The target was arsenate reductase (glutaredoxin) from Corynebacterium: MITIYHNSHCSKSRAALEFLQDRGGEDVQIINYLSSPPSEDALRELLRKAGLTPHQAIRTNEQLYQELGLSPETSDDELIATMVKHPQLIQRPFVSTDKGVRLARPMEVIEEIL

The starting binder was a nanobody, numbered sequentially along its chain: EVQLVESGGGLVQAGGSLRLSCAASGFTVSDYLMGWYRQAPGKQRVVVASIDDEGNIFYSNSVKGRFTISRDNAKNTVYLQMNSLKPEDTAVYYCAKNGDDGDNWLPAYMAYWGQGTQVTVSS

This is the structural model for those sequences.
Amino acid sequence: MITIYHNSHCSKSRAALEFLQDRGGEDVQIINYLSSPPSEDALRELLRKAGLTPHQAIRTNEQLYQELGLSPETSDDELIATMVKHPQLIQRPFVSTDKGVRLARPMEVIEEIL
Amino acid sequence: EVQLVESGGGLVQAGGSLRLSCAASGFTVSDYLMGWYRQAPGKQRVVVASIDDEGNIFYSNSVKGRFTISRDNAKNTVYLQMNSLKPEDTAVYYCAKNGDDGDNWLPAYMAYWGQGTQVTVSS
Repeated sequence: MITIYHNSHCSKSRAALEFLQDRGGEDVQIINYLSSPPSEDALRELLRKAGLTPHQAIRTNEQLYQELGLSPETSDDELIATMVKHPQLIQRPFVSTDKGVRLARPMEVIEEIL
Repeated sequence: EVQLVESGGGLVQAGGSLRLSCAASGFTVSDYLMGWYRQAPGKQRVVVASIDDEGNIFYSNSVKGRFTISRDNAKNTVYLQMNSLKPEDTAVYYCAKNGDDGDNWLPAYMAYWGQGTQVTVSS
């Protein structure tokens, strides 16, 4: 089972999905994380498996980041809660397999968990 | 080889304008998050503005409404138009390229930095 946290309006997310689907062999589960955001616990586990902090996985260029007063000083717990509440702040695409999790930026890192 | 070359800095009176240019080579600027940062004497380097591969733009609160980041893909160049300059804008300005295809302007994710260009705003 391969899972992708997907945004169809993101070119990196589309490229990753296309790559996974063209590869074949395993079912690809698509999660639209904007309409079906992860729980806080699920997001923490995703980040832990990817080796990323919440600061490394939040989209700082979203206007909402500045509007909510987020900064490098914001705690990991507050970032997680905020990202779940406002899933547009979650960087994408995350890809999960039985071998691990990666943020597919660049897309080539997916190869490490296939 | 990735290179970033800033230009356009100088001395200007308060209320004046400058346009900074960041000429890039070795990569396509529209494929990456690009940012302008500044470092005032005795202070840490901080973000001023960024533009990502999707065209999303961030401005720090101190420059919002006065500065404009843009890019010219044909020239592979990123610009910072600085209007209504204040003495507080005095700093060395750096252009930087993100190390991956992310949209995160935190300095730790900026893999390549230009040499910097001095901007001095006199009162």

All structures and binding outcomes described here were predicted by computation, and none was measured in an experiment.

The first round changed the binder's Asp52 to Ser in CDR2 and Asn104 to Pro in CDR3. Neither original residue had identifiable partners, because the starting design could not be placed reliably on the target. The pair was predicted to loosen the binder's hold. The variant had no dependable placement either, so no contacts could explain the loss, and the starting design was retained.

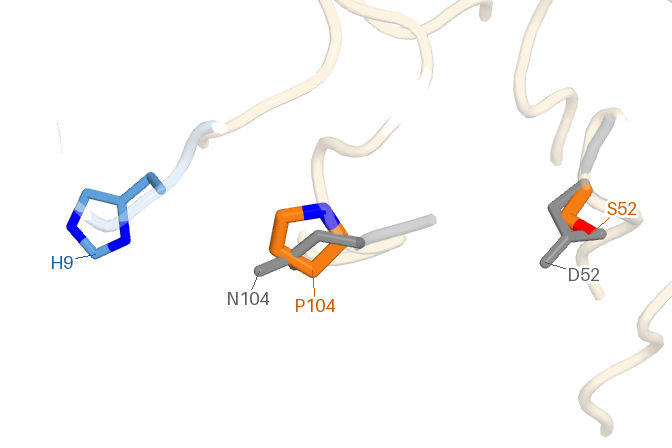
Asp52 to Ser and Asn104 to Pro are shown with target His9, the old binder laid onto the new pose, with old side chains gray, new ones orange and target residues blue. Throughout, dashed lines are the polar contacts of just the one model drawn; some don't hold up in repeat predictions, and the text doesn't count them.

Round 2 changed Trp105 to Asn in the binder's CDR3, where the tryptophan likewise had no assignable contacts. Carrying this substitution, the binder was predicted to bind far better, and it became the best design so far. It now adopted a defined pose in which Asn105 formed side-chain and backbone hydrogen bonds with target Thr60 and rested against target Asn61. A compact amide probably suited this polar loop, whereas the bulky indole may have kept CDR3 from settling there.

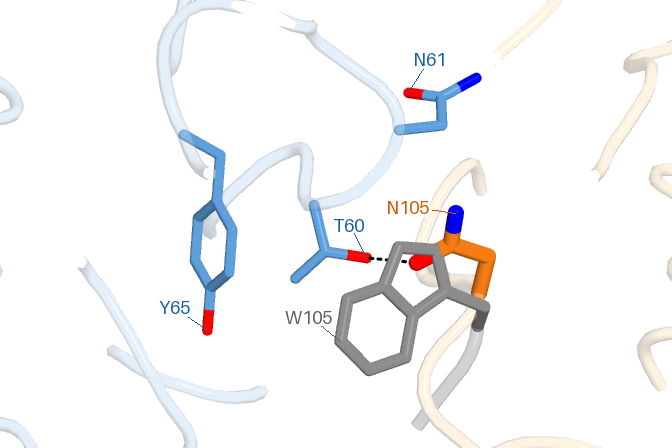
Trp105 to Asn is shown with target Thr60, Asn61 and Tyr65.

Round 3 combined Asp103 to Lys with Leu106 to Asn in CDR3. Asp103 had formed salt bridges with target Arg59 and Arg92, shared a backbone hydrogen bond with target Asn61 and lain against target Gln91. Leu106 had covered target Thr60 and Pro72. The computed verdict was a large loss, and the pair was discarded. No reliable pose remained. A positive charge among arginines was a plausible cause, although the loss of leucine's nonpolar surface could also have contributed.

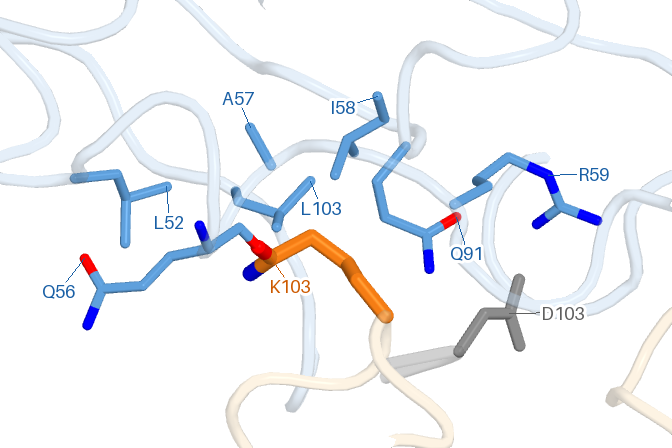
Asp103 to Lys is shown with target residues including Gln56, Arg59 and Gln91.

Round 4 changed Asn56 to Ser in CDR2, where the asparagine had only grazed target Arg59. With serine in place, affinity was expected to hold about steady, and Asn56 was kept. Ser56 made no persistent contact with the target, suggesting that the marginal contact it gave up had been worth little.

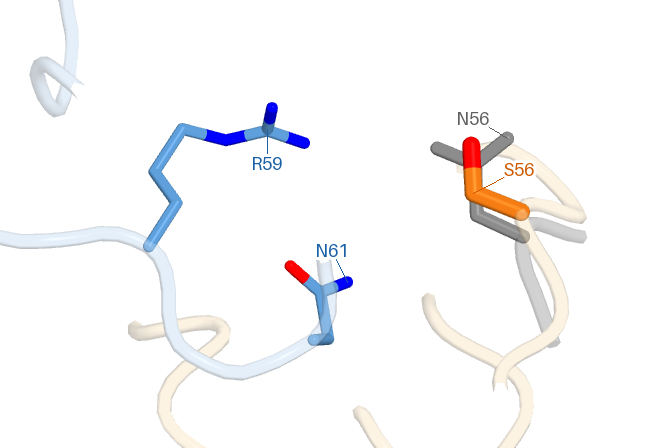
Asn56 to Ser is shown with target Arg59 and Asn61.

Round 5 paired Asn105 to Tyr with Leu106 to Asp. The binder's asparagine had hydrogen-bonded to target Thr60 and touched target Asn61, while its leucine had leaned on target Thr60 and Pro72. The variant was predicted to bind far less avidly than the best design so far and was dropped. It had no dependable pose. Either renewed aromatic bulk or a charge in place of nonpolar packing could have been responsible.

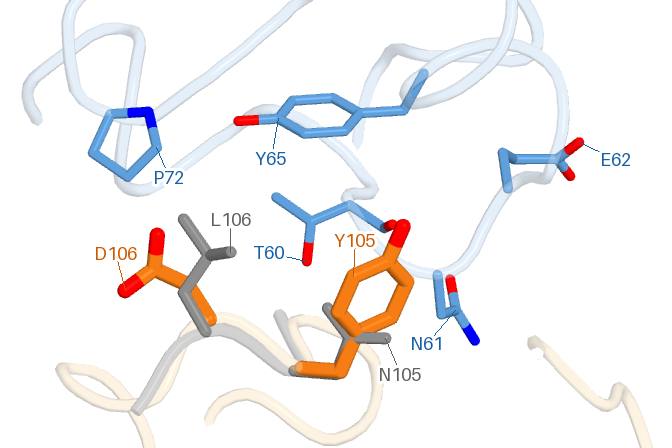
The variant carrying Asn105 to Tyr and Leu106 to Asp is laid onto the earlier design's pose, with target residues including Thr60, Asn61 and Pro72.

Round 6 made Asn105 to Tyr alone, again replacing the amide that met target Thr60 and Asn61. The modelled effect on binding was strongly negative, so Asn105 stayed. Tyrosine by itself was enough to abolish the defined pose, which left the cost of Leu106 to Asp unknown. Together with the original tryptophan, it suggested that a large ring did not fit here.

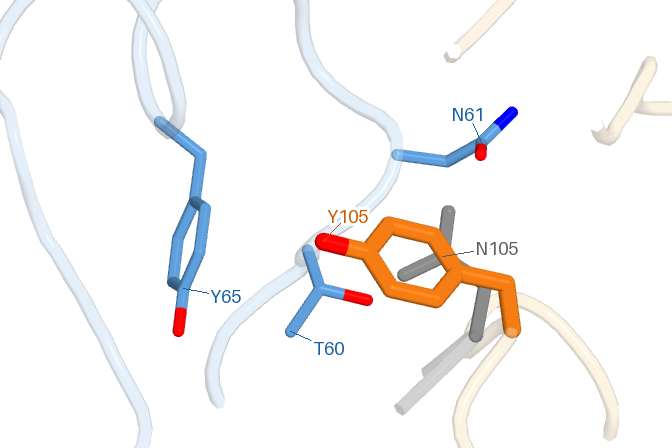
Asn105 to Tyr is shown with target Thr60, Asn61 and Tyr65.

Round 7 changed Asp100 to Tyr and Tyr109 to Ile in CDR3. Asp100 had brushed target Arg105, and Tyr109 had lightly touched target His55 and Gln56. The substitutions left the predicted hold much looser and were not kept. Tyr100 only skimmed target Gln56, and Ile109 found no lasting partner. Such faint contacts did not explain so large a loss, and neither substitution could be singled out.

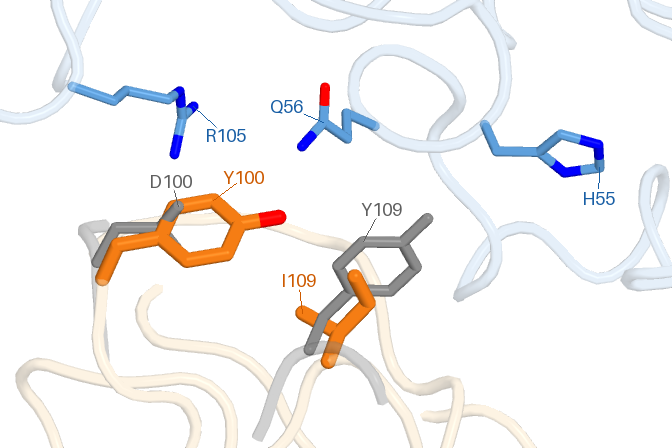
Asp100 to Tyr and Tyr109 to Ile are shown with target His55, Gln56 and Arg105.

Round 8 changed Gly102 to Asn in CDR3, where the glycine had made slight contact with target Arg105. Carrying asparagine, the binder was predicted to bind much like the best design so far, which remained unchanged. Asn102 just reached target Gln91 and Arg105. There appeared to be room for a side chain, but the amide found no firm interaction.

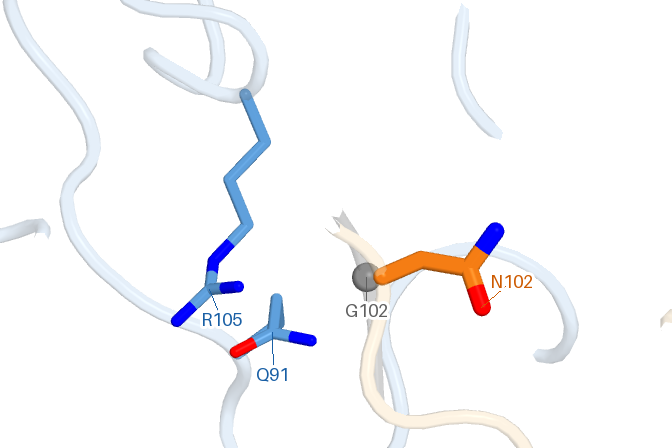
Gly102 to Asn is shown with target Gln91 and Arg105.

Round 9 combined Phe58 to Tyr in CDR2 with Asn105 to Tyr in CDR3. The phenyl ring had lain against target Asn61, Gln63 and Gln66, and the asparagine had bonded to target Thr60. The prediction was a large loss, and both substitutions were set aside. The binder could no longer be placed with confidence. Tyr105 alone had already done this, so the round revealed little about position 58.

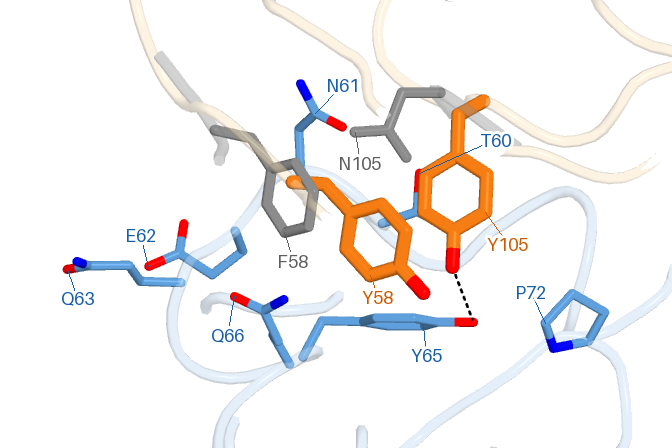
Phe58 to Tyr and Asn105 to Tyr are shown with target residues including Thr60, Asn61, Gln63 and Gln66.

Round 10 changed Glu54 to Asp in CDR2. The glutamate had hydrogen-bonded to both the backbone and the side chain of target Ser11. With aspartate, affinity was expected to rise, and this variant became the best design so far. Asp54 preserved those bonds and also packed against target Cys10, while the binder's neighboring Asp53 gained a hydrogen bond to target Ser11. Removing a methylene group probably let the loop sit closer without giving up its carboxylate.

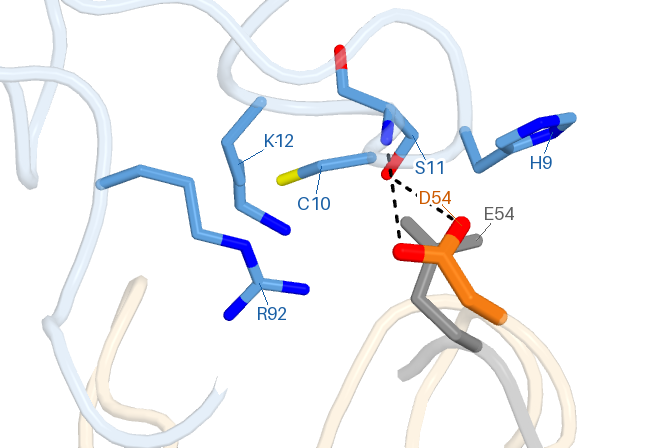
Glu54 to Asp is shown with target His9, Cys10, Ser11, Lys12 and Arg92.

Round 11 changed Asn104 to Asp in CDR3. The asparagine had rested on target Thr60 and hydrogen-bonded to it. This binder was predicted to bind far less avidly, and Asn104 was retained. Asp104 formed a salt bridge with target Arg92, but in a different binding pose. Aspartate lacks the amide's hydrogen-bond donor, and its charge may have drawn the loop away from target Thr60. A new salt bridge therefore did not guarantee a better interface.

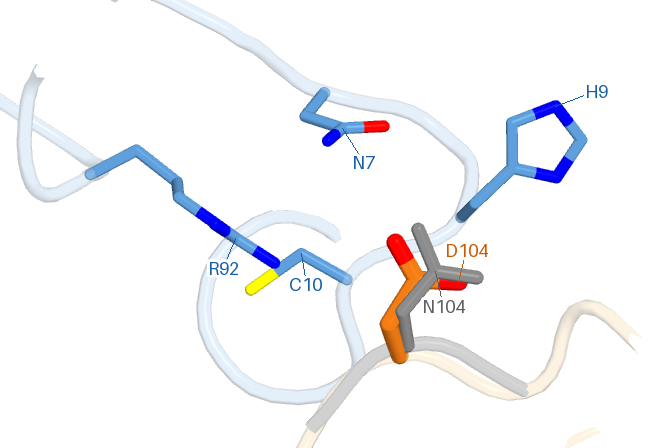
Asn104 to Asp is shown with target Asn7, His9, Cys10 and Arg92, the old binder laid onto the new pose.

Round 12 made Phe58 to Tyr alone, adding a hydroxyl to the binder's ring beside target Asn61, Gln63 and Gln66. The computed effect on binding was negative, and Phe58 stayed. Tyr58 kept the same packing partners and added a hydrogen bond to target Gln66, so the contacts did not account for the decline. Possibly the new bond failed to repay the cost of stripping water from the hydroxyl.

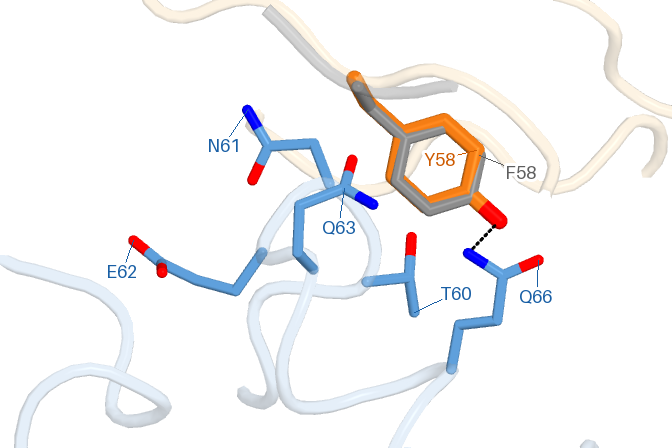
Phe58 to Tyr is shown with target residues including Asn61, Gln63 and Gln66.

Round 13 paired Gly102 to Ile with Tyr109 to His in CDR3. The glycine had scarcely reached target Arg105, and the tyrosine had grazed target His55 and Gln56. Together the substitutions made the predicted hold far tighter, and both entered the best design so far. Ile102 packed against target Arg105, while His109 had no consistent partner. The binder's Asp103 gained a backbone-to-backbone hydrogen bond with target Thr60, although its Asp101 and Asn104 stopped packing against target Pro106 and Thr60, respectively. Isoleucine may have covered the arginine's aliphatic stem as glycine and asparagine could not, but neither substitution was tried alone, so the gain belonged to the pair.

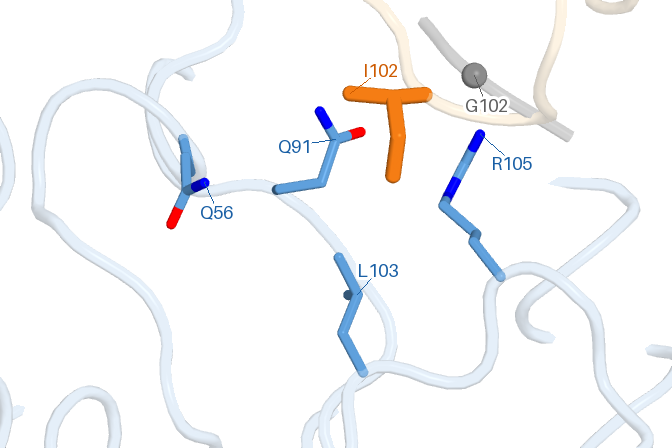
Gly102 to Ile is shown with target Gln56, Gln91, Leu103 and Arg105.

Round 14 changed Asp101 to Trp in CDR3. The aspartate had lain against target Lys12 and Arg105, with a backbone hydrogen bond to the latter. Carrying tryptophan, the binder was predicted to bind far worse, and Asp101 was kept. Trp101 retained the backbone bond and packed against target Arg105 and Pro106, but lost target Lys12. The binder's Asn104 regained its packing on target Thr60, while Ile102 lost its own on target Arg105. The indole probably disturbed its neighbor as well as removing a favorable negative charge.

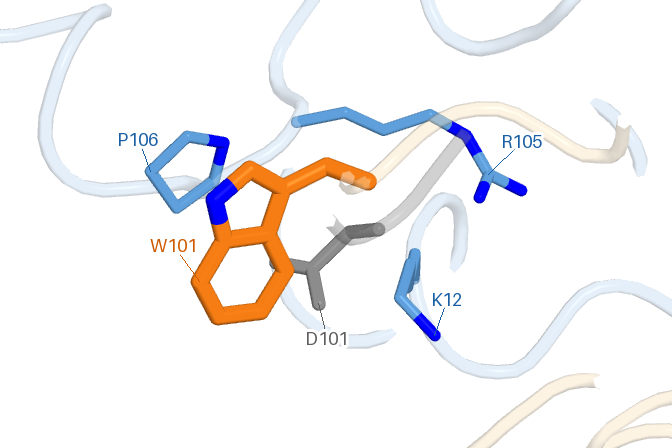
Asp101 to Trp is shown with target Lys12, Arg105 and Pro106.

Round 15 applied Asn105 to Tyr to the updated binder, whose asparagine still bonded to target Thr60 and touched target Asn61. The computed verdict was a large loss, and the substitution was rejected. Once more no reliable pose emerged, suggesting that the gains elsewhere could not compensate for a ring at this position.

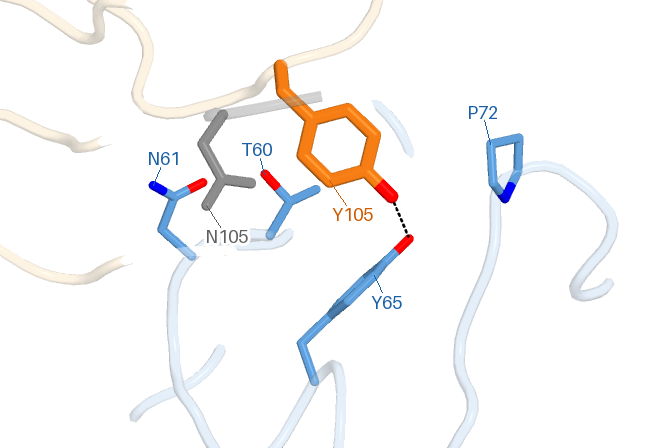
Asn105 to Tyr is shown with target Thr60, Asn61, Tyr65 and Pro72.

Round 16 changed the binder's Asp103 to Tyr. The aspartate had formed salt bridges with target Arg59, Arg92 and Arg105, and its backbone had bonded to that of target Thr60. With tyrosine, affinity was expected to fall steeply, so Asp103 remained. Tyr103 instead made a backbone hydrogen bond to target Gln91 and leaned on target Arg105. Other contacts shifted too: the binder's Asp53 traded target Ser11 for a salt bridge with target Arg105, and its Asp101 lost target Lys12. These rearrangements apparently could not replace a carboxylate amid the arginines.

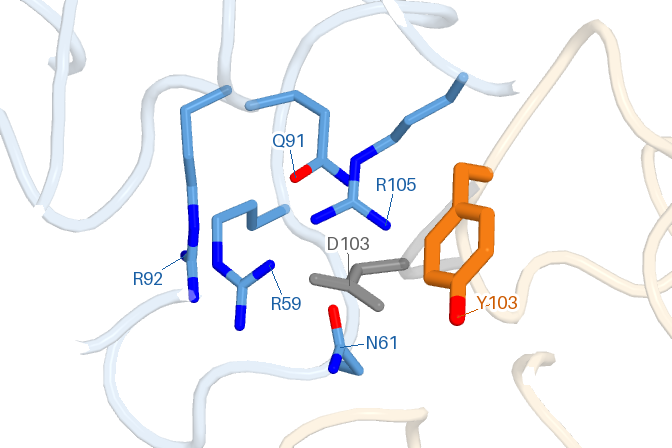
Asp103 to Tyr is shown with target Arg59, Asn61, Gln91, Arg92 and Arg105.

Round 17 changed Asp103 to Ile, putting a branched hydrocarbon where the binder's acid had paired with those target arginines. The variant was predicted to bind far less avidly and was discarded. Like tyrosine, Ile103 bonded through its backbone to target Gln91 and packed against target Arg105, while the binder's Asp101 lost target Lys12 and Arg105. The similar result from a smaller side chain pointed to the missing charge more than to aromatic bulk.

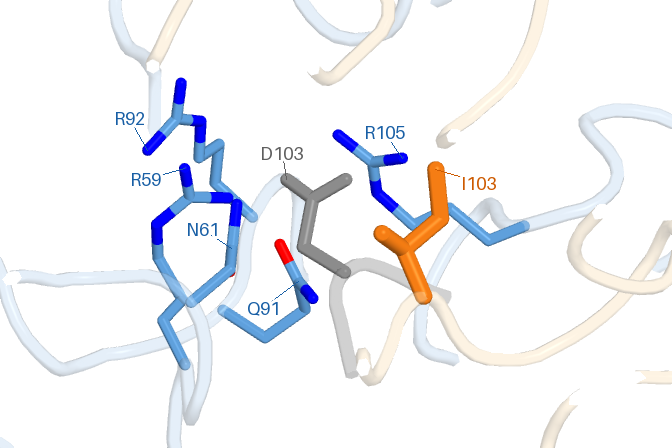
Asp103 to Ile is shown with target Arg59, Asn61, Gln91, Arg92 and Arg105.

Round 18 changed Asp103 to Gln, replacing the same salt-bridging acid with a neutral amide. The modelled effect was strongly negative, and Asp103 again stayed. Gln103 hydrogen-bonded to target Arg105 and, through its backbone, to target Gln91, while the surrounding contacts shifted as they had with tyrosine. Polarity alone thus seemed insufficient, since every replacement tried here had lacked the negative charge and fared poorly.

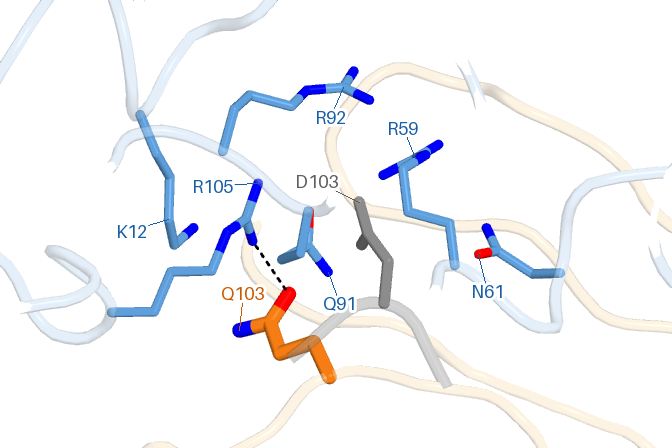
Asp103 to Gln is shown with target residues including Arg59, Gln91, Arg92 and Arg105.

Round 19 changed the binder's Asp101 to Ile, removing the acid that had rested against target Lys12 and Arg105. The substitution left the predicted hold far looser and was not adopted. Ile101 only brushed target Arg105 and lacked the backbone bond to it, although the binder's Asn104 again packed against target Thr60. As with tryptophan, a hydrophobic side chain seemed a poor match for this basic patch.

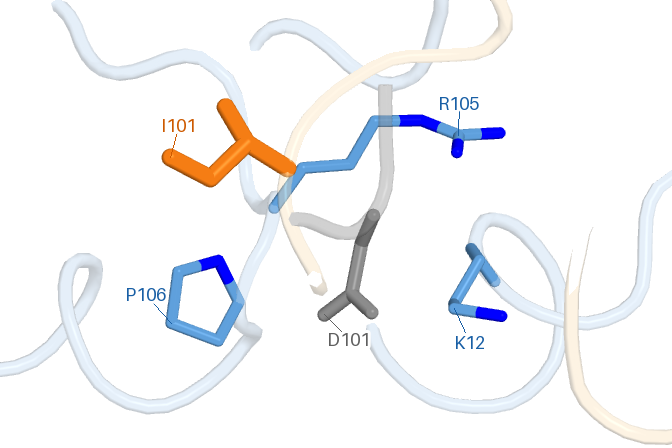
Asp101 to Ile is shown with target Lys12, Arg105 and Pro106.

The best design overall came from round 13 and carried Glu54 to Asp, Gly102 to Ile, Trp105 to Asn and Tyr109 to His. It had a confidently modelled interface and was predicted to bind far better than the starting nanobody.

Its sequence was: EVQLVESGGGLVQAGGSLRLSCAASGFTVSDYLMGWYRQAPGKQRVVVASIDDDGNIFYSNSVKGRFTISRDNAKNTVYLQMNSLKPEDTAVYYCAKNGDDIDNNLPAHMAYWGQGTQVTVSS

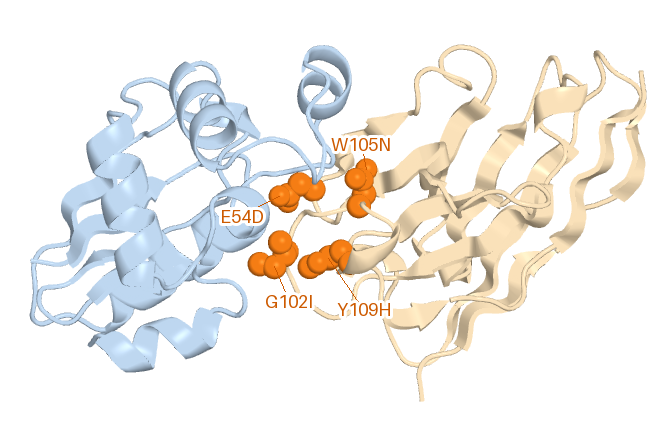
The whole final complex is shown with the target pale blue, the binder pale orange and the side chains that differ from the start as orange spheres.

Taken together, the predictions favored a binder that met this target's basic surface with short acidic side chains. In CDR3, Asp103 bridged target Arg59, Arg92 and Arg105, with Asp101 beside target Lys12 and Arg105. In the final model, CDR2 added salt bridges from Asp52, Asp53 and Asp54 to target Arg59, Lys12 and Arg92, respectively. Aspartate was preferred to glutamate at binder position 54, next to target Cys10 and Ser11. The target loop around Thr60 favored small neutral amides, supplied by the binder's Asn104 and Asn105.

Around this polar center, the favored design placed nonpolar side chains: Phe58 against target Asn61, Gln63 and Gln66, Leu106 against target Thr60 and Pro72, and Ile102 against target Arg105. The value of Leu106 was never isolated, nor was that of Ile102 apart from His109. The binder's Tyr59 backbone and its own framework Asn61 added hydrogen bonds to target Gln66, while its position 56 accepted asparagine or serine. The predictions disfavored losing the negative charge at binder position 103, aromatic rings at 105, hydrophobic replacements at 101, an acid at 104 and, less severely, a ring hydroxyl at 58.